Researcher: A tyrosine sits on a loop at this site, beside a proline and a leucine. The target is a DUF1667 domain-containing protein from Eubacteriales, and the design is a 69-residue minibinder.

Target sequence: MGKEKELVCICCPLGCRLKVFAEDGKTCVLGNHCKRGKEYAIKELFHPMRSLTTTVRVKGGAYPLVPVRTNREIPKEKIMECMKILKGMIVTAPVKTGDILIKDIAGTGSDIIASKDSGASFQDLDKML

Starting binder: GFFFADLSPEEFFEMMLEVMEKLAKIAKKKGIKFTEEEIADLFMMVEFNPEFEDDEDLERAVEQFAKRR

This is the structural model for those sequences.
């Protein structure tokens, strides 16, 4: 479902009642009488925080992907930047749950940590020995 | 997909494995060979793109991905 907020503008004495929501990827503001009220409403909409759970590529593991997550919530607007970084990333097995794979991803203050173990493929090692 | 409800690490890992296996089976049924790396890319495409939400969407995802390569 889309996000929606109702606010009372604090930018001027009029106290405009604002309705802020996202529709088809666009931010809509209703009820403002000035640009400050619109800017205030947009700022409040852009403070949403999210945790991020996704995968990264693993080299030399039992599976080609390992689950990862942020260890703190991050600003929603940073999620796409984080995903671009993570999609370009390859880690080498072994990886253990809780390993920090990236510190302070995209300047968010959050680290990216492994959510599961990804062990090295011992069968491949045995074949080489 | 991209904005899932919180899943436990165990639940997310199991879902990852199930979806990857389903994608591989669909590709095999269609006679399409994907490398292990391509299956990983396909899973990440499904994970990232909200138009792919359930098993009905996986066949289309395989078809779209195969056309792109």
């Amino acid at each position: 479902m889309g996000k929606e907020k109702e606010l009372v503008c604090i930018c001027c004495p009029l106290g405009c009642r604002l309705k802020v929501f996202a529709e088809d990827g666009k931010t809509c503001v209703l009820g403002n009488h000035c640009k400050r009220g619109k800017e205030y409403a947009i700022k409040e909409l852009f403070h949403p925080m999210r945790s991020l759970t996704t995968t990264v590529r693993v080299k030399g593991g039992a599976y080609p992907l390992v689950p990862v997550r942020t260890n703190r919530e991050i600003p929603k607007e940073k999620i796409m930047e984080c995903m671009k970084i993570l999609k370009g990333m390859i880690v080498t097995a072994p990886v253990k749950t809780g390993d920090i794979l990236i510190k302070d991803i995209a300047g968010t203050g959050s680290d990216i940590i492994a959510s599961k173990d990804s062990g090295a493929s011992f069968q491949d090692l045995d074949k080489m020995l | 997909g991209f904005f899932f409800a919180d899943l436990s690490p165990e639940e997310f890992f199991e879902m990852m494995l199930e979806v990857m296996e389903k994608l591989a089976k669909i590709a095999k049924k269609k006679g399409i060979k994907f490398t292990e790396e391509e299956i990983a890319d396909l899973f990440m495409m499904v994970e990232f793109n909200p138009e792919f939400e359930d098993d009905e969407d996986l066949e289309r995802a395989v078809e779209q991905f195969a056309k792109r390569r």

Modeller: Every structure and effect on binding here is a model's prediction, with no assay behind it. Mutations are always in the binder, and the residues they contact are the target's. The parent is the best design so far.

Researcher: M20L changes a helix 1 methionine resting on target Pro64. Does the mutant bind worse than the parent?

Modeller: No, it is predicted to bind better, and becomes the parent. Leu20 only grazes Leu65, while binder Ala40 gains Arg57 and binder Met44 gains Val56. Leucine may help helix 2 settle against the target.

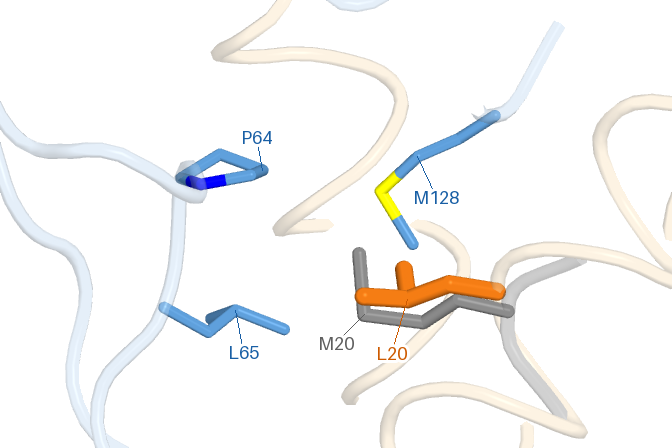
M20L, with the old side chain gray, the new one orange, and target Pro64, Leu65 and Met128 blue. Here and below, any dashes link polar atoms that lie close in one sampled model; the text counts only contacts that most of the models share.

Researcher: Binder Met44 lies against Val56, Arg57, Leu65 and Lys87, and Glu47 hydrogen-bonds to Thr54 and Thr55. Glu10 grazes Lys116, and Phe4 has no stable partner. Does F4T/E10W/M44Y/E47R leave binding unchanged?

Modeller: No, predicted binding falls sharply, and no reliable complex emerges. Tyrosine may crowd the site, and arginine cannot accept glutamate's hydrogen bonds, but neither is isolated here.

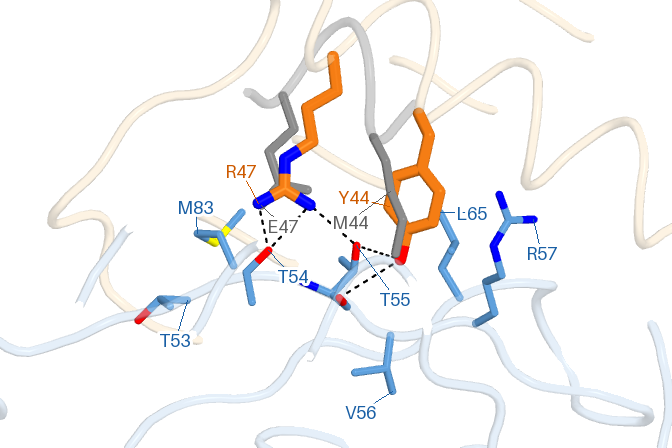
M44Y and E47R, with target Thr54, Thr55, Val56 and Leu65.

Researcher: Give me a call on A5Y/F13I/I39W/E47S: keep, cut or indifferent? Besides Glu47, it replaces Phe13, which contacts Tyr63, Pro67 and Lys116; Ile39, which brushes Pro64; and the unengaged Ala5.

Modeller: Cut; modelled binding worsens. Tyr5 reaches Arg50, Lys76 and Ile79, and Trp39 meets Pro64 and Leu125. However, Ile13 loses Tyr63 and Ser47 loses both threonines, which may outweigh the added packing.

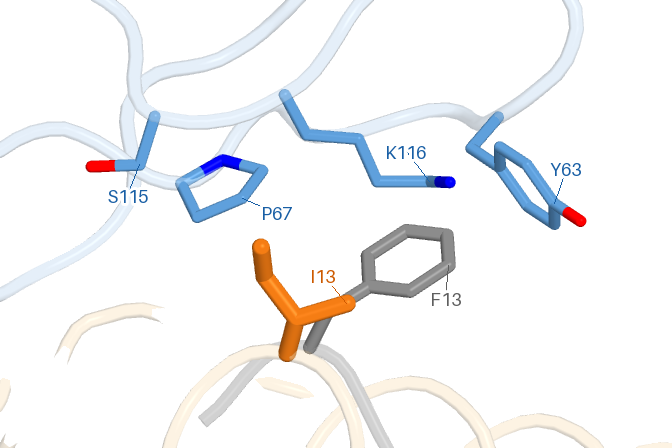
F13I, with target Tyr63, Pro67, Ser115 and Lys116.

Researcher: Binder Met16 spans Thr55, Leu65 and Pro67, and Asp41 forms a salt bridge with Arg57. True or false: M16V/D41Y would outperform the parent.

Modeller: False, it is expected to underperform. The shorter Val16 reaches only Thr55, and the uncharged Tyr41 gives up the salt bridge. Either loss could be responsible.

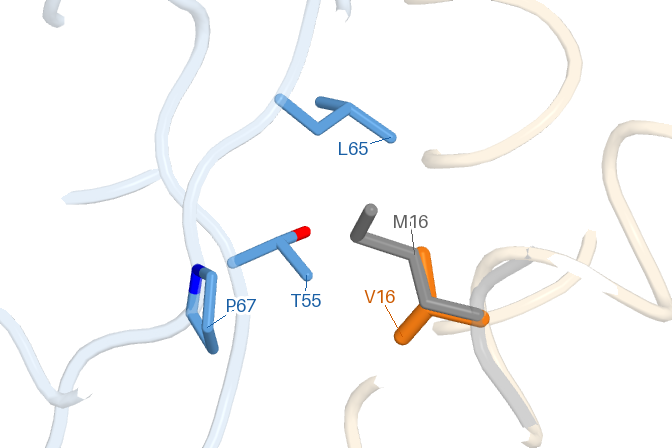
M16V, with target Thr55, Leu65 and Pro67.

Researcher: L20E/E21T/M44D/E47T replaces Met44 and Glu47 on helix 2, plus Leu20 and Glu21, which skim Leu65 and Met128 respectively. Is it worse than the parent?

Modeller: Yes, far worse in the prediction, with no dependable binding pose. Placing carboxylates against nonpolar surface is probably costly, as is removing the glutamate that holds the threonines.

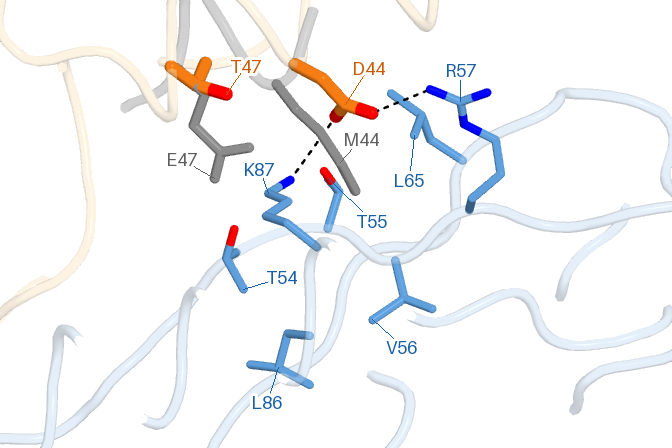
M44D and E47T, with target Thr54, Thr55, Leu65 and Lys87.

Researcher: Binder Phe12 covers Thr53, Thr54, Thr55 and Pro67. Phe43 touches Thr55 and Leu65, Phe48 touches Met83 and Lys87, and Leu20 skims Leu65. Does F12Q/L20M/F43L/F48S leave binding unchanged?

Modeller: No, computed binding goes down. Gln12 retains only Pro67, Leu43 trades Thr55 for Pro64, and Ser48 disengages. Met20 reaches Pro64 and Met128, apparently too little to offset the lost aromatic packing.

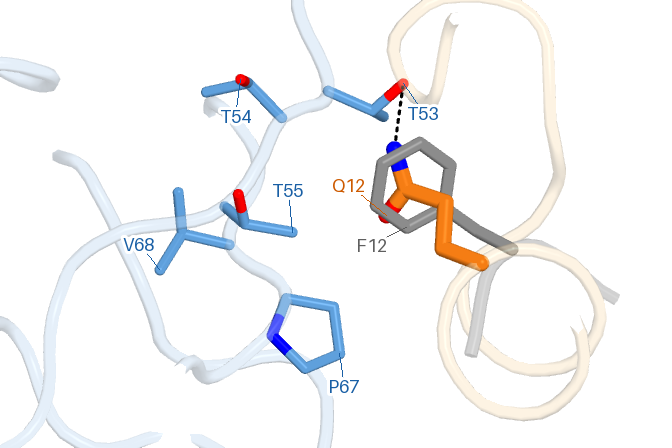
F12Q, with target Thr53, Thr54, Thr55 and Pro67.

Researcher: Binder Ala24 touches Leu129, and Glu47 holds Thr54 and Thr55. Keep, cut or indifferent on A24V/E47T?

Modeller: Cut; predicted binding weakens. Val24 still touches Leu129, but Thr47 finds no partner, and binder Met44 loses Val56 and Arg57. Threonine is probably too short to make glutamate's hydrogen bonds.

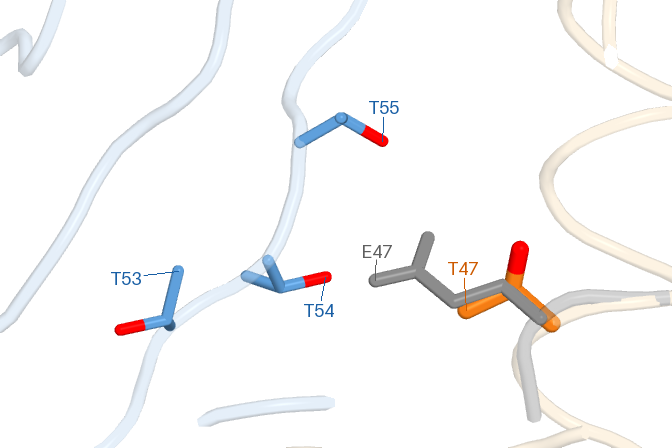
E47T, with target Thr53, Thr54 and Thr55.

Researcher: A5M/M16W/L20A/E47L alters the free loop residue Ala5, Met16 and Leu20 by target Leu65, and Glu47 at the threonines. True or false: it would beat the parent.

Modeller: False, it is predicted to fall far short, and cannot be placed reliably. Tryptophan may overfill the space at position 16, and leucine's side chain cannot hydrogen-bond, though the effects are not separated.

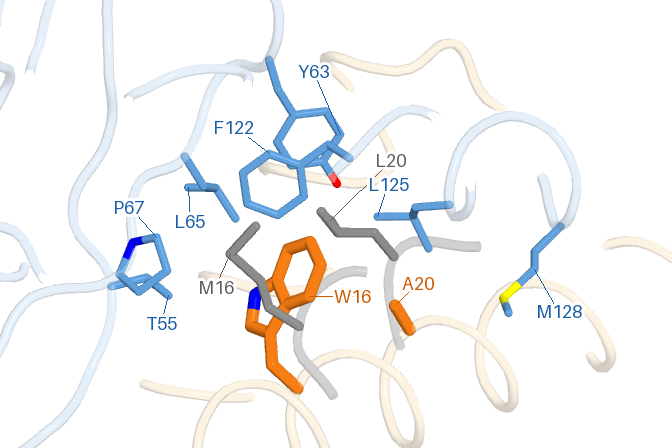
M16W and L20A, with target Thr55, Tyr63, Leu65 and Pro67.

Researcher: F4I/E10G/F13S/M44L changes the unengaged Phe4, Glu10 near Lys116, Phe13 on Tyr63 and Pro67, and Met44 between Val56 and Lys87. Is this mutant worse?

Modeller: Yes, modelled binding is worse. Ile4 and Gly10 have no lasting contacts, Ser13 has only glancing ones, and Leu44 retains just Leu65. Reduced packing at positions 13 and 44 is a plausible cause.

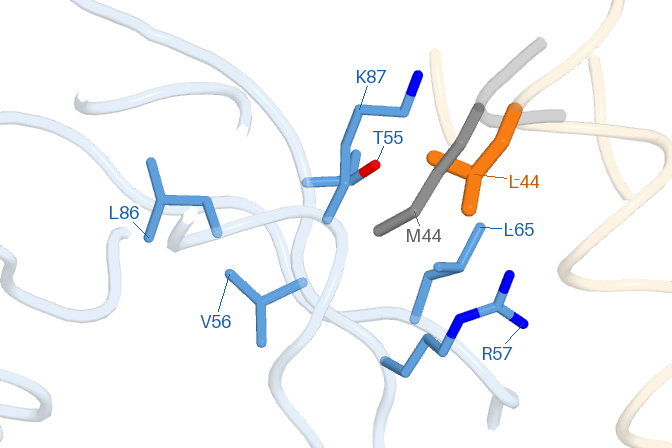
M44L, with target Val56, Arg57, Leu65 and Lys87.

Researcher: F13H alone swaps the ring lying on Tyr63, Pro67 and Lys116. Does it leave binding unchanged?

Modeller: Yes, predicted binding is about the same, and the parent stays. His13 keeps Pro67 and Lys116 but loses Tyr63, suggesting that this contact is dispensable when a flat ring remains.

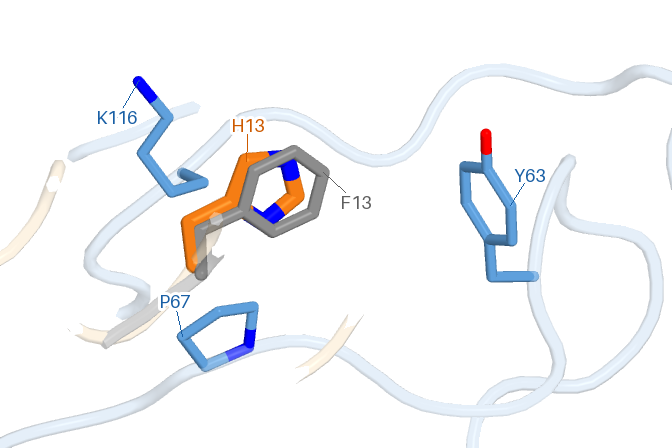
F13H, with target Tyr63, Pro67 and Lys116.

Researcher: F13D/D41E replaces that same ring and lengthens the acid paired with target Arg57. What is your call?

Modeller: Cut; computed binding worsens. Glu41 preserves its salt bridge and Asp13 forms one with Lys116, but Asp13 misses Tyr63 and Pro67, and the binder shifts. The new charge pair seems not to repay the lost packing.

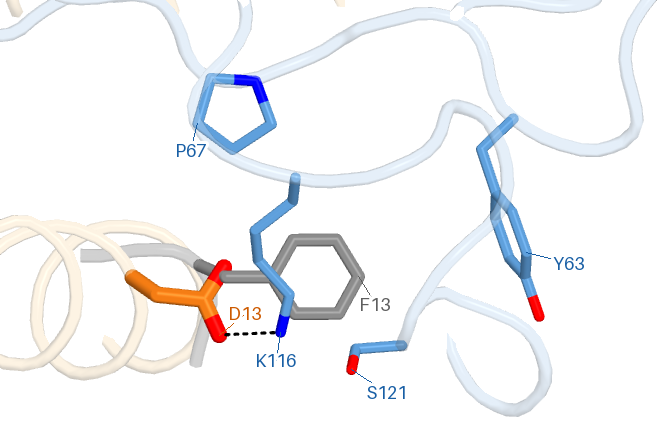
F13D, with target Tyr63, Pro67 and Lys116.

Researcher: A24P/E47K changes the residues contacting Leu129 and the threonines. True or false: it would outperform the parent.

Modeller: False, it is expected to bind far worse, with no trustworthy pose. Proline may disrupt helix 1, while lysine puts a hydrogen-bond donor where an acceptor was.

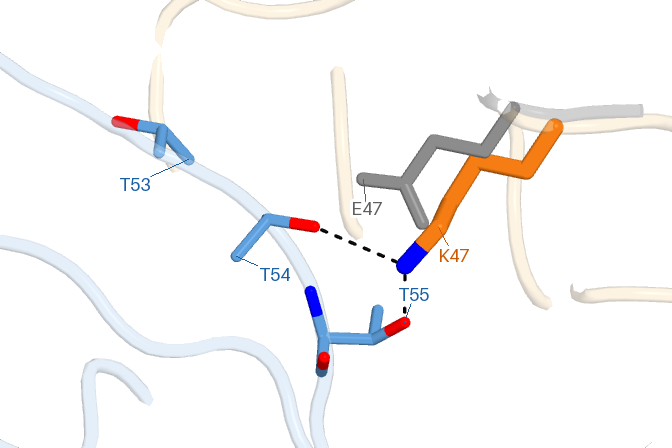
E47K, with target Thr53, Thr54 and Thr55.

Researcher: On helix 1, Pro9 brushes Ser115 and Lys116, and Glu21 brushes Met128. Is P9D/E21K worse than the parent?

Modeller: No, it is predicted to be far better, and becomes the parent. Asp9 forms a salt bridge with Arg69 and touches Ser115, while Lys21 lies against Met128. Both the charge pair and the packing may contribute.

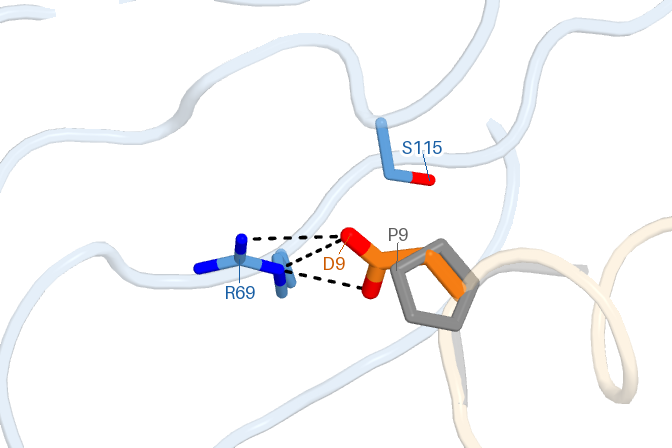
P9D, with target Arg69 and Ser115.

Researcher: In this parent, Phe13 still contacts Tyr63, Pro67 and Lys116. Does F13E leave binding unchanged?

Modeller: No, modelled binding drops. Glu13 pairs with Lys116 and touches Phe122, but leaves Tyr63 and Pro67. The binder shifts and its Glu10 loses a salt bridge to Lys116, so the two acids may compete in this pose.

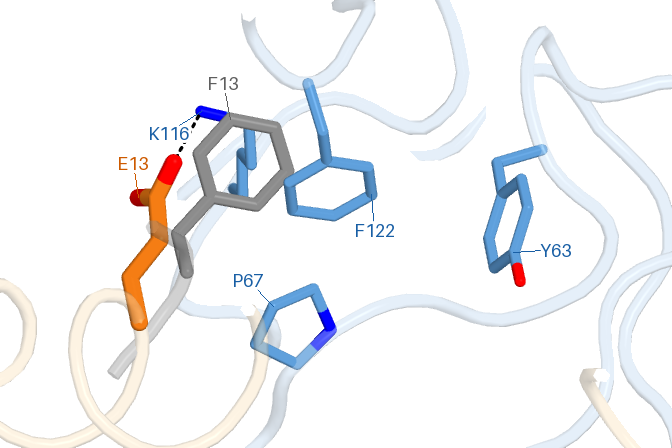
F13E, with target Tyr63, Pro67, Lys116 and Phe122.

Researcher: Binder Phe12 and Phe43 both lie on Thr55, Lys28 grazes Leu129, and Glu37 has no partner. Keep, cut or indifferent on F12A/K28S/E37A/F43L?

Modeller: Cut; predicted binding declines. Ala12 scarcely reaches Thr53 and Pro67, Leu43 keeps only Leu65, and Ser28 and Ala37 are unengaged. Uncovering the target's threonine strand is the likely cost.

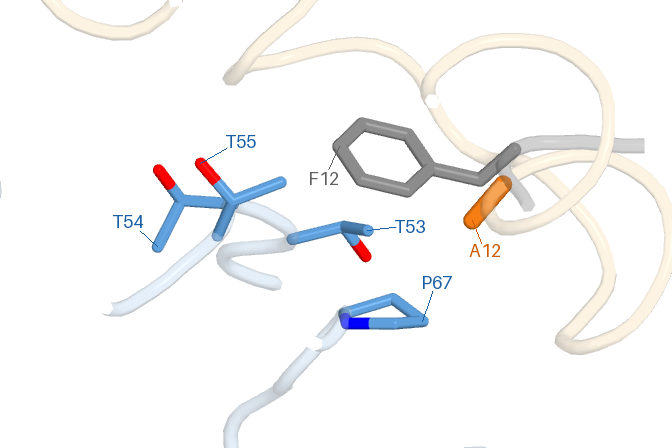
F12A, with target Thr53, Thr54, Thr55 and Pro67.

Researcher: Binder Glu10 pairs with Lys116, Glu36 touches Leu125, Ala40 touches Leu65, and Glu37 is free. True or false: E10R/E36R/E37I/A40L would beat the parent.

Modeller: False, computed binding is far weaker. Arg36 pairs with Asp126, Ile37 meets Pro64, and Leu40 contacts Tyr63, Leu65 and their neighbours. Yet the binder shifts, Arg10 loses Lys116, and Asp9 loses its packing on Arg69. Bulk at position 40 may force a poorer fit.

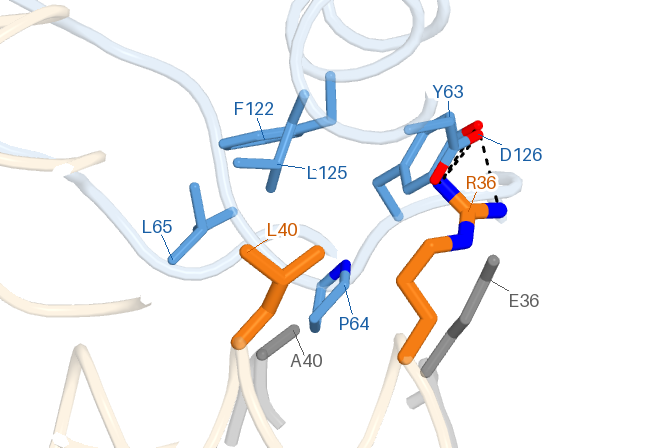
A40L and E36R, with the old binder laid onto the new pose beside target Tyr63, Leu65, Leu125 and Asp126.

Researcher: Binder Leu17 touches Tyr63, Glu36 touches Leu125, Ala40 touches Leu65, and Phe48 touches Met83. Is L17I/E36A/A40G/F48M worse than the parent?

Modeller: No, it is predicted to be better, and becomes the parent. Ile17 keeps Tyr63, Ala36 meets Gln123, Gly40 skims Pro64 and Leu65, and Met48 spans Met83 and Lys87. Binder Leu20 gains Tyr63 and Pro64. Smaller side chains may allow a closer fit, but no single mutation can take the credit.

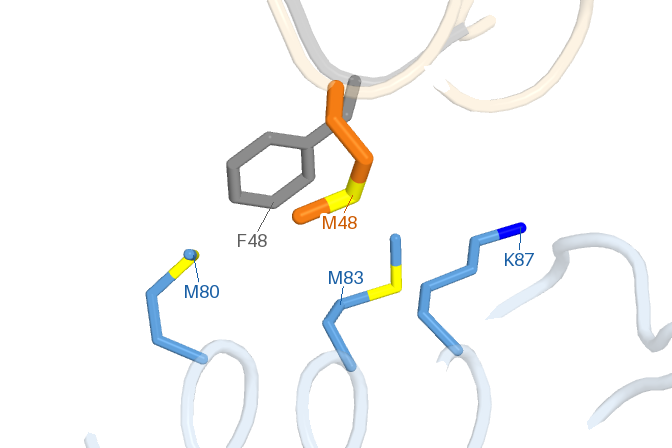
F48M, with target Met80, Met83 and Lys87.

Researcher: Binder Glu10 pairs with Lys116, Phe13 now contacts Pro67 and Lys116, Ala36 meets Gln123, and Gln64 on helix 3 is free. Does E10D/F13E/A36S/Q64E leave binding unchanged?

Modeller: Yes, predicted binding is roughly level, so the parent stays. Asp10 and Glu13 both pair with Lys116, Ser36 makes glancing contacts, and Glu64 makes none. Here Glu13 retains Pro67, which may explain why it is tolerated in this setting.

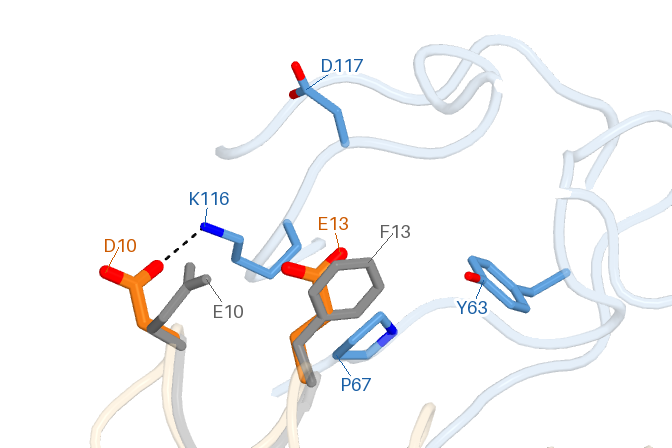
F13E and E10D, with target Tyr63, Pro67 and Lys116.

Researcher: Which design is best overall?

Modeller: The one carrying P9D/L17I/M20L/E21K/E36A/A40G/F48M, which is predicted to bind far better than the start.

Its sequence: GFFFADLSDEEFFEMMIEVLKKLAKIAKKKGIKFTAEEIGDLFMMVEMNPEFEDDEDLERAVEQFAKRR

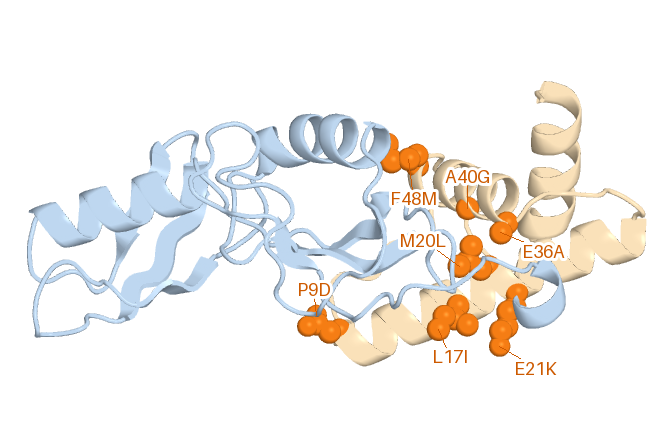
The whole final complex, with the target pale blue, the binder pale orange, and side chains that differ from the start as orange spheres.

Researcher: What does this target want from a binder?

Modeller: The predictions favor a nonpolar centre, with binder Phe12, Met16, Phe43 and Met44 covering the target's threonine strand, Leu65 and Pro67. Position 13 suits a side chain that stays on Pro67, such as phenylalanine or histidine, and position 20 prefers leucine to methionine. Binder Glu47 hydrogen-bonds to Thr54 and Thr55. Every mutant lacking it fares worse, although none changes it alone.

Around that centre, they favor acids facing the target's basic residues: Asp9 with Arg69, Glu10 with Lys116, Asp41 with Arg57, and Glu47 with Lys87. The best design also has small residues at positions 36 and 40, with Ile17 on Tyr63, Lys21 on Met128 and Met48 on Met83.

They argue against shrinking the central side chains, placing charge at 20 or 44, adding bulk at 16 or 40, or putting proline at 24, though these lessons come from combined mutations. In these models, a new salt bridge does not pay when the binder shifts off its established contacts.